The target is a DUF1292 domain-containing protein from Paenibacillus.

Target sequence: MTEQNSSQELKEVHIQQAQMTRDENGAYLGQVVFGVDGQSSIYEITFHSKKGKEWDYSLHFAGEPRLEEEMLQMDSWIEENDDLFDYLLDAAWSKLPE

Starting nanobody, numbered sequentially along the chain: QVQLVESGGGSVQAGGSLRLSCVASGDVSSIHRIGWFRQAPGKEREGVAALILSIGLVYYADSVKGRFTVSLDNAKNTVYLQMNSLKPEDTALYYCAANTERSRGDPFGLDMDYWGQGTQVTVSA

Here is the predicted structure of the unmutated complex.
């Protein structure tokens, strides 16, 4: 049974782990493990940038896969919302040594 | 053009709770993000929580995680900030702010398009 109400259900993004390192070529490699309220899935996003200016990312399940549609939705959210992308990237960037 | 009005501030003792309201009016359909910010005496304004309206995701500054909760009532164009387990260091003027464009760089950046007047929260030891 589908319910419709006037209040929007808000879901918190939870950062569980974050790191940023440099590889052998000096490129940046970031990783964030995060979850979202209302989902059982835990995601791992990895970030890559040669110079720290333009970033590529990839998204994976960090635990057991749950629903492929949740992964596709999360990927779309990250692609379409710079605020979410920047929040996750900043979590990783803040862990960069030095 | 968007107008934002905060209310619900007040004085409480440490451990207490308050709920702030931010009522939006004007071109509210143009809002992409609403944020809560605060400024303590002698300090710079800082982000507290942010809501991405299109997807209903919220995130919090580390200092308030687990204690503060954002909620939204679309019918009233109102965003709430429920503040529990308040501490003296939460004392500040609290602002809501809205952006009609995507933010860049800082997830709690201060380059918001619209700001409310602020509502004072005072937490005594």
């Amino acid at each position: 049974m589908t319910e419709q109400n006037s209040s929007q259900e808000l879901k918190e993004v939870h950062i569980q782990q974050a790191q940023m390192t440099r590889d052998e070529n000096g490129a940046y490699l970031g990783q964030v493990v995060f979850g979202v309220d209302g989902q059982s899935s835990i995601y791992e996003i990895t970030f890559h940038s040669k110079k720290g200016k333009e970033w590529d990312y990839s998204l994976h399940f960090a635990g057991e896969p749950r629903l492929e549609e949740e992964m596709l939705q999360m990927d779309s959210w990250i692609e379409e919302n710079d605020d979410l992308f920047d929040y996750l990237l900043d979590a990783a960037w803040s862990k960069l040594p030095e | 053009q968007v107008q934002l009005v905060e209310s619900g501030g007040g004085s409480v003792q440490a451990g207490g709770s308050l709920r702030l309201s931010c009522v939006a009016s004007g071109d509210v359909s143009s809002i992409h993000r609403i944020g809560w910010f605060r400024q303590a005496p002698g300090k710079e304004r800082e982000g507290v929580a942010a809501l991405i309206l299109s997807i209903g995701l919220v995130y919090y500054a580390d200092s308030v995680k687990g204690r503060f909760t954002v909620s939204l009532d679309n019918a009233k164009n109102t965003v709430y900030l429920q503040m529990n387990s308040l501490k003296p260091e939460d004392t500040a003027l609290y602002y809501c702010a809205a952006n009609t464009e995507r933010s860049r760089g800082d997830p709690f950046g201060l380059d918001m398009d619209y700001w409310g007047q602020g509502t004072q929260v005072t937490v005594s030891a």

All structures and binding effects here are model predictions, and experiments might show something different.

The first mutant combines Val58Ala in CDR2 with Phe108Leu in CDR3. Predicted binding is sharply reduced, and the starting design remains the baseline. Val58 lies against target Glu12 and forms backbone hydrogen bonds with target Lys11 and Val13, while Phe108 has no stable contact. Alanine may support that strand pairing less well, but the mutant cannot be placed reliably, so the cause is uncertain.

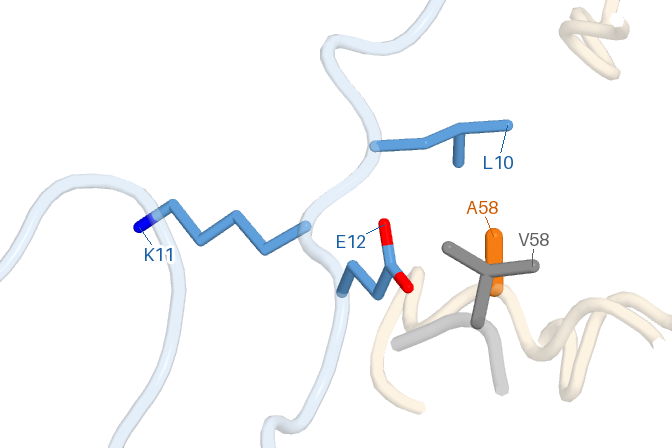
Val58Ala beside target Leu10, Lys11 and Glu12, with the old side chain gray, the new one orange and target residues blue. Dashes in these pictures mark polar contacts in a single prediction; the text follows the consensus of the predictions, so the two can differ.

With His32Tyr in CDR1 and Gly109Ser in CDR3, computed binding goes down, and both are dropped. Tyrosine rests against target Asp83, which histidine only grazes, and position 109 stays off the target. Binder Arg102 loses its packing with target Glu80, possibly because serine alters the CDR3 loop.

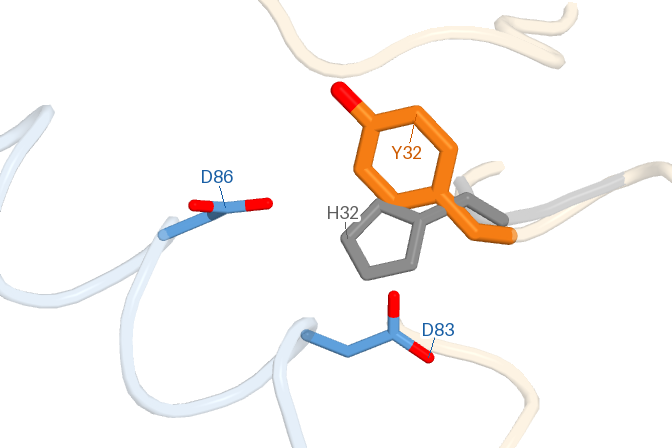
His32Tyr near target Asp83 and Asp86, with the old binder overlaid on the new pose.

His32Tyr returns alongside Ile52Ser in CDR2 and Asp106Asn in CDR3. Predicted binding is improved, and this becomes the baseline. Serine replaces isoleucine's packing against target Asp83 and Leu84 with a hydrogen bond to Asp83. Asn106 sheds a negative charge and gains a hydrogen bond to target Asp90, while Tyr32 makes little contact. Neutral donors plausibly suit this acidic surface, though no single mutation can take the credit.

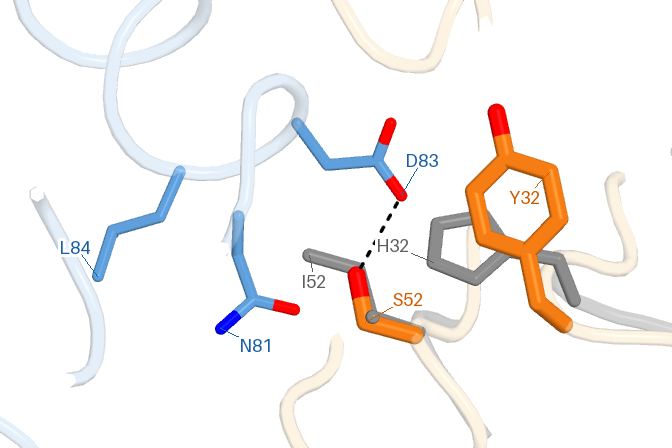
Ile52Ser and His32Tyr with target Asn81, Asp83 and Leu84.

For Gly56His and Leu57Trp in CDR2 with Arg102Tyr in CDR3, the predicted effect is strongly negative, and the baseline stands. His56 adds contacts with target Gln8 and Leu10, and Trp57 extends leucine's reach to target Val36 and Met74. However, the pose shifts, Tyr102 lacks arginine's hydrogen bond to the target Glu80 backbone, and binder Arg33 stops packing against target Asp83. The added bulk may displace more useful interactions.

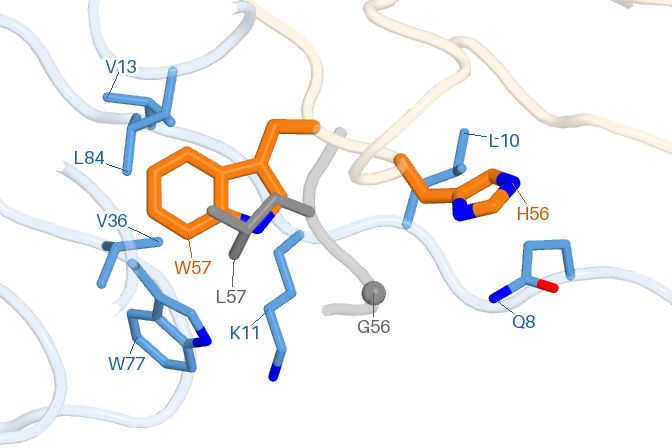
Leu57Trp and Gly56His among target Leu10, Lys11, Val13, Val36, Trp77 and Leu84.

Gly105Asp and Pro107Leu, both in CDR3, leave predicted binding essentially unchanged and are not kept. Leucine meets target Asp83 and Tyr87 just as proline does. The backbone bond from position 105 to target Asp86 disappears, as does binder Asn106's bond to target Asp90. A new hydrogen bond from framework Lys65 to target Tyr87 may compensate.

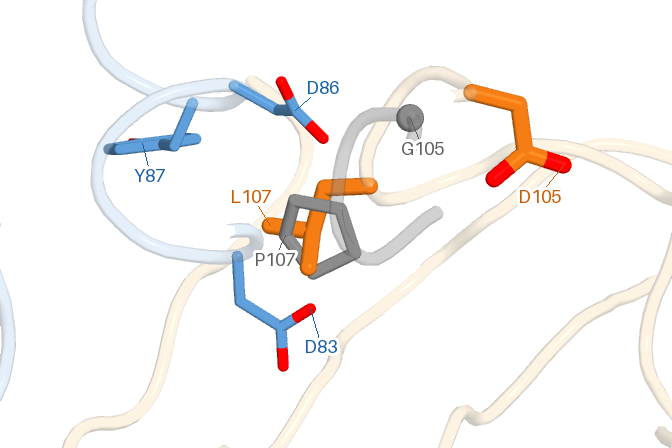
Pro107Leu and Gly105Asp near target Asp83, Asp86 and Tyr87.

Next come Ser54Asp and Leu57Ile in CDR2. Computed binding goes up, giving a new baseline. Aspartate preserves serine's hydrogen bond to target Asn81. Isoleucine retains target Lys11 and Trp77 but releases Val13 and Leu84. Binder Val58 loses its backbone bond to target Val13, while binder Ile55 gains one to target Lys11 and binder Lys65 bonds to target Tyr87. The pair seems to seat the loop more favorably.

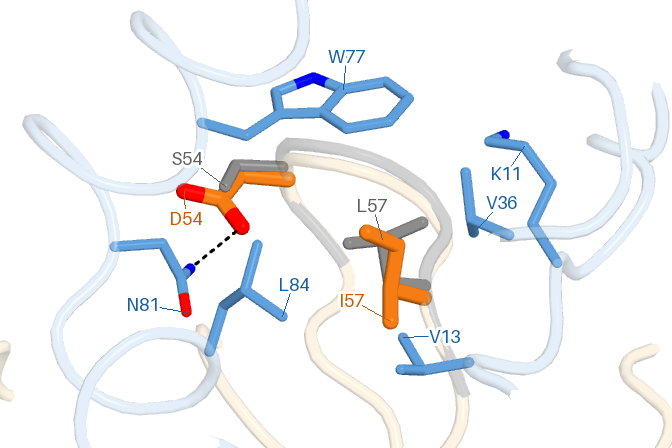
Leu57Ile and Ser54Asp with target Lys11, Val13, Trp77, Asn81 and Leu84.

Ser29Phe in CDR1 has no appreciable predicted effect, so the baseline stays. A backbone hydrogen bond with target Met1 gives way to packing against the same residue, apparently an even trade at the end of the chain.

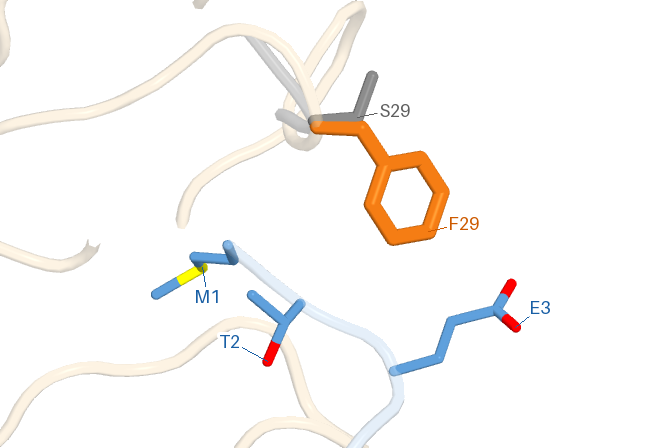
Ser29Phe beside target Met1, Thr2 and Glu3.

Ile55Met in CDR2 reduces predicted binding and is discarded. Methionine keeps isoleucine's contacts with target Lys11, Trp77 and Asn81 and adds Glu80, but the bond from binder Lys65 to target Tyr87 is lost. A compact, branched side chain may hold this turn better than a long, flexible one.

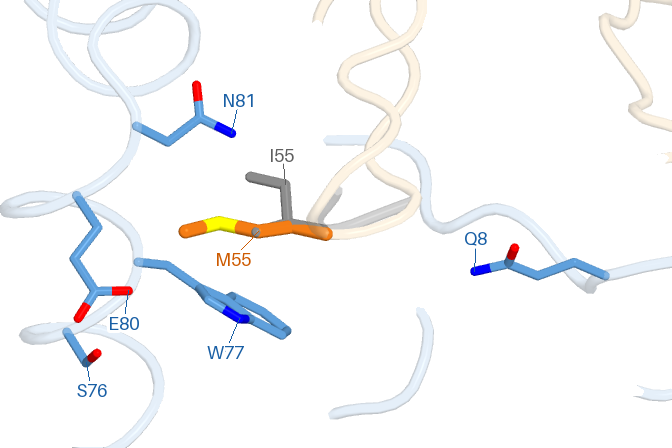
Ile55Met near target Trp77, Glu80 and Asn81.

With Leu53Thr and Tyr59Arg in CDR2, computed binding goes down steeply, and neither is kept. Thr53 gives up leucine's contact with target Thr2. Tyr59 spans target Asp83, Leu84 and Tyr87 and bonds to the Leu84 backbone, whereas arginine retains only Tyr87. Binder Ile57 also leaves target Trp77. Even on an acidic target, positive charge seems a poor substitute for a well-fitted ring.

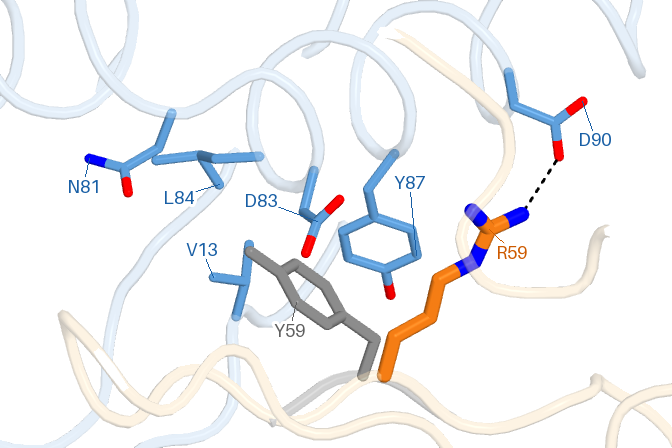
Tyr59Arg facing target Asp83, Leu84 and Tyr87.

Gly56Pro in CDR2 leaves predicted binding about the same and is not adopted. Proline preserves the backbone bond with target Lys11 and adds contact with target Trp77. That gain may be offset by the hydrogen bonds that binder Ile55 and Lys65 lose.

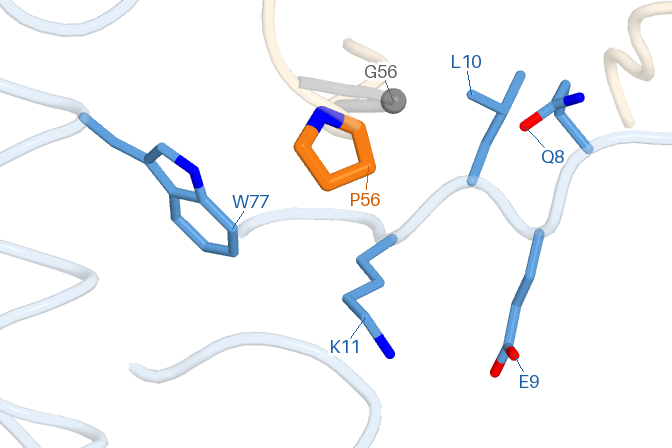
Gly56Pro near target Leu10, Lys11 and Trp77.

For Val28Thr and Ile31Arg in CDR1, the predicted effect is neutral, and the baseline holds. The original residues only brush the target's N-terminus, and their replacements make no lasting contact, so little seems to be at stake.

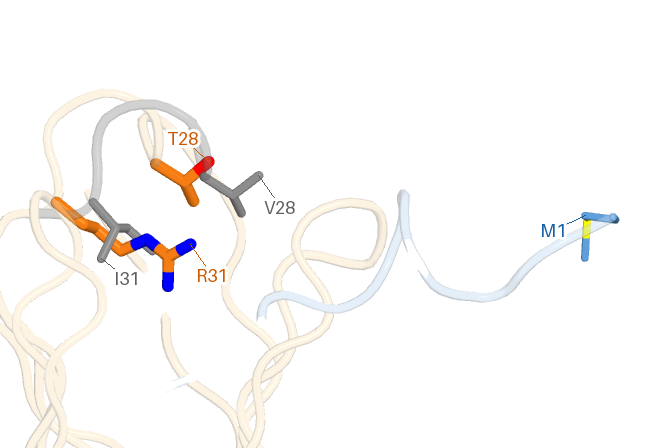
Val28Thr and Ile31Arg with target Met1.

Ser52Arg and Tyr59Gln in CDR2 are joined by Pro107Phe in CDR3. Predicted binding is greatly reduced, and all are rejected. The three original residues all contact target Asp83, and Tyr59 and Pro107 also meet target Tyr87. The mutant has no dependable pose, so crowding at 52 or 107 and loss of the ring at 59 are only possible explanations.

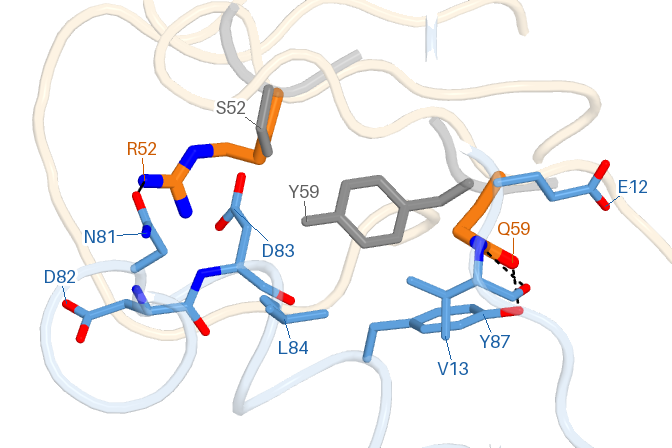
Tyr59Gln and Ser52Arg around target Asp83, Leu84 and Tyr87.

Ser29Phe is now paired with Gly109Asn in CDR3. Computed binding goes up, and the pair enters the baseline. Position 29 loses its backbone bond with target Met1, and neither new residue holds a stable contact, so contacts do not explain the gain. Since Ser29Phe alone is neutral, Asn109 probably matters, by itself or with Phe29.

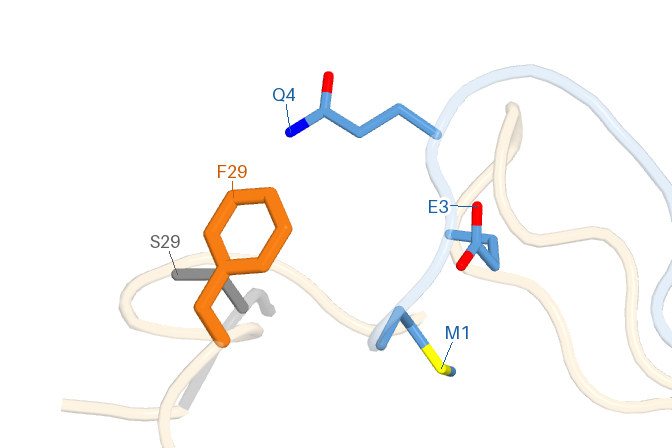
Ser29Phe near target Met1, Glu3 and Gln4.

Asn99Lys in CDR3 has a positive predicted effect and is carried forward. Neither side chain engages the target, but binder Tyr32 now hydrogen-bonds to target Asn81 and the Asp82 backbone and lies against Asp83. Lysine may act indirectly, by repositioning the loops or adding charge complementary to the target.

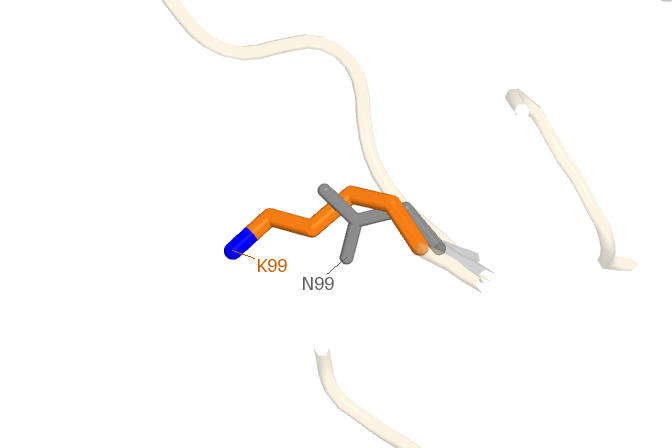
Asn99Lys, with no target residue close enough to be drawn.

Under Arg33Tyr in CDR1, computed binding goes down sharply, so arginine stays. Tyrosine still touches target Asp83 and hydrogen-bonds to it, but cannot reproduce the salt bridge. Binder Tyr32 loses its contacts with target Asp82 and Asp83, and binder Asp54 its bond to target Asn81. This single mutation suggests that the charge pair organizes its surroundings.

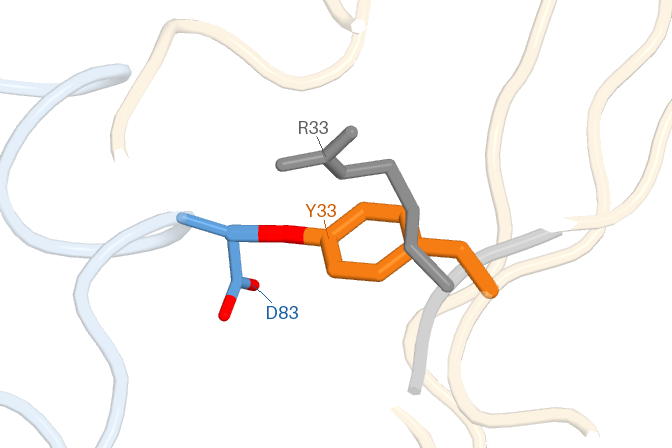
Arg33Tyr beside target Asp83.

Phe29Ile and Tyr32Pro in CDR1, with Gly56Thr in CDR2, reduce predicted binding and are set aside. Threonine adds contact with target Gln8 and another hydrogen bond to Lys11. However, Ile29 loses the contacts Phe29 now makes with target Met1, Thr2 and Glu3, and proline cannot supply Tyr32's hydrogen bonds. Binder Arg102 also lets go of target Glu79 and Glu80. These losses appear to outweigh the gains.

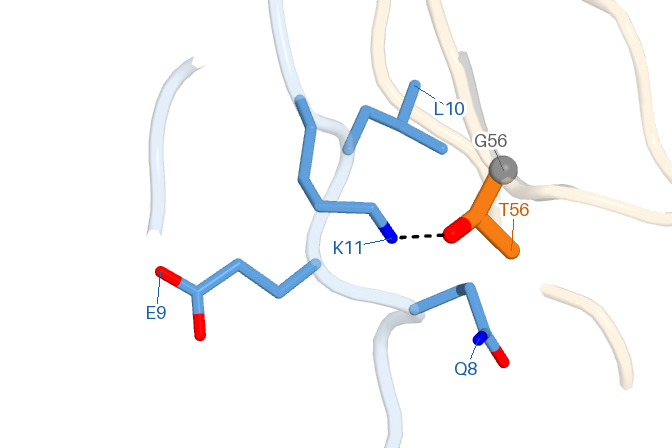
Gly56Thr with target Gln8, Glu9, Leu10 and Lys11.

The predicted effect of Gly56Leu in CDR2, with Ser103Glu and Asn106Tyr in CDR3, is negative, and the baseline is retained. Leucine reaches target Leu10, and tyrosine keeps the bond to target Asp90 while adding Tyr87. Glu103, like serine, makes little contact, but it brings negative charge near target Asp82. Repulsion could explain why neighboring binder Arg102 again loses target Glu79 and Glu80.

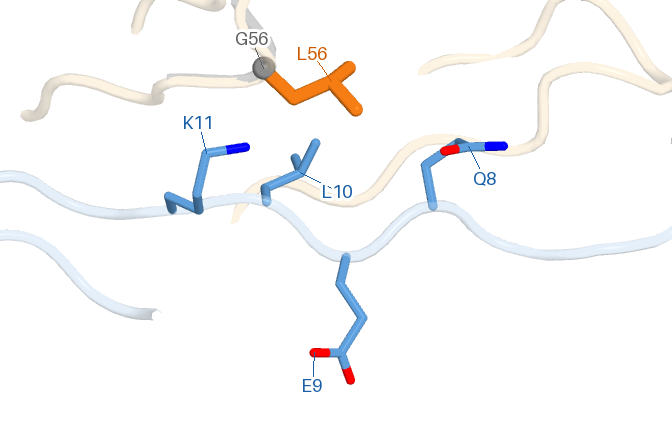
Gly56Leu alongside target Gln8, Glu9, Leu10 and Lys11.

With Arg104Gly in CDR3, computed binding goes down, and arginine is kept. Arg104 lies across target Asp82, Phe85 and Asp86 and forms a salt bridge with Asp86, which glycine scarcely reaches. Binder Arg102 loses its bonds to the target backbone too, suggesting that Arg104 also steadies the loop.

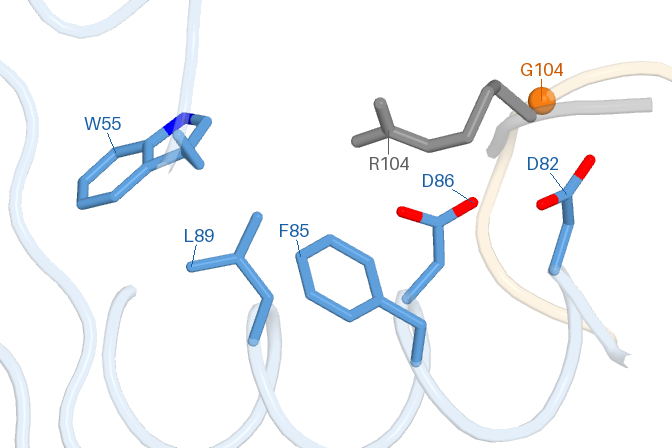
Arg104Gly near target Asp82, Phe85 and Asp86.

The best design overall is the baseline reached with Asn99Lys. It carries Ser29Phe, His32Tyr, Ile52Ser, Ser54Asp, Leu57Ile, Asn99Lys, Asp106Asn and Gly109Asn. Its predicted binding is greatly improved over the start, and its interface is modelled with confidence.

Final sequence: QVQLVESGGGSVQAGGSLRLSCVASGDVFSIYRIGWFRQAPGKEREGVAALSLDIGIVYYADSVKGRFTVSLDNAKNTVYLQMNSLKPEDTALYYCAAKTERSRGNPFNLDMDYWGQGTQVTVSA

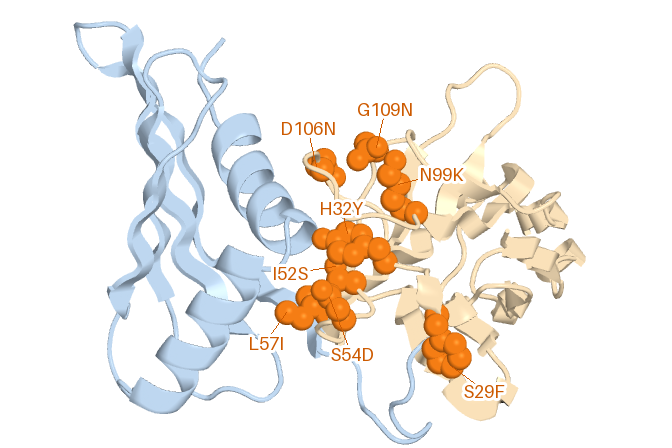
The final complex, with the target pale blue, the binder pale orange and side chains that differ from the start as orange spheres.

The predictions favor a binder that meets the target's acidic helical surface with positive charges and hydrogen-bond donors. Binder Arg33 pairs with target Asp83, Arg104 with target Asp86, and Arg102 with target Asp82, with the first two supported by single mutations. Around them, binder Tyr32, Ser52 and Asn106 provide neutral hydrogen bonds, and Lys99 helps without direct contact.

They also favor a CDR2 whose backbone pairs with target Lys11, with branched hydrophobic residues at binder positions 55 and 57 against target Trp77, valine at 58 against target Glu12, and tyrosine at 59 across target Leu84 and Tyr87. Avoid removing the salt-bridging arginines or lengthening Ile55 to methionine. On the less certain evidence of combined mutations, also avoid replacing Tyr59, adding bulk at binder positions 52, 56 and 57, or placing an acid at 103. Extra contacts alone do not ensure better predicted binding.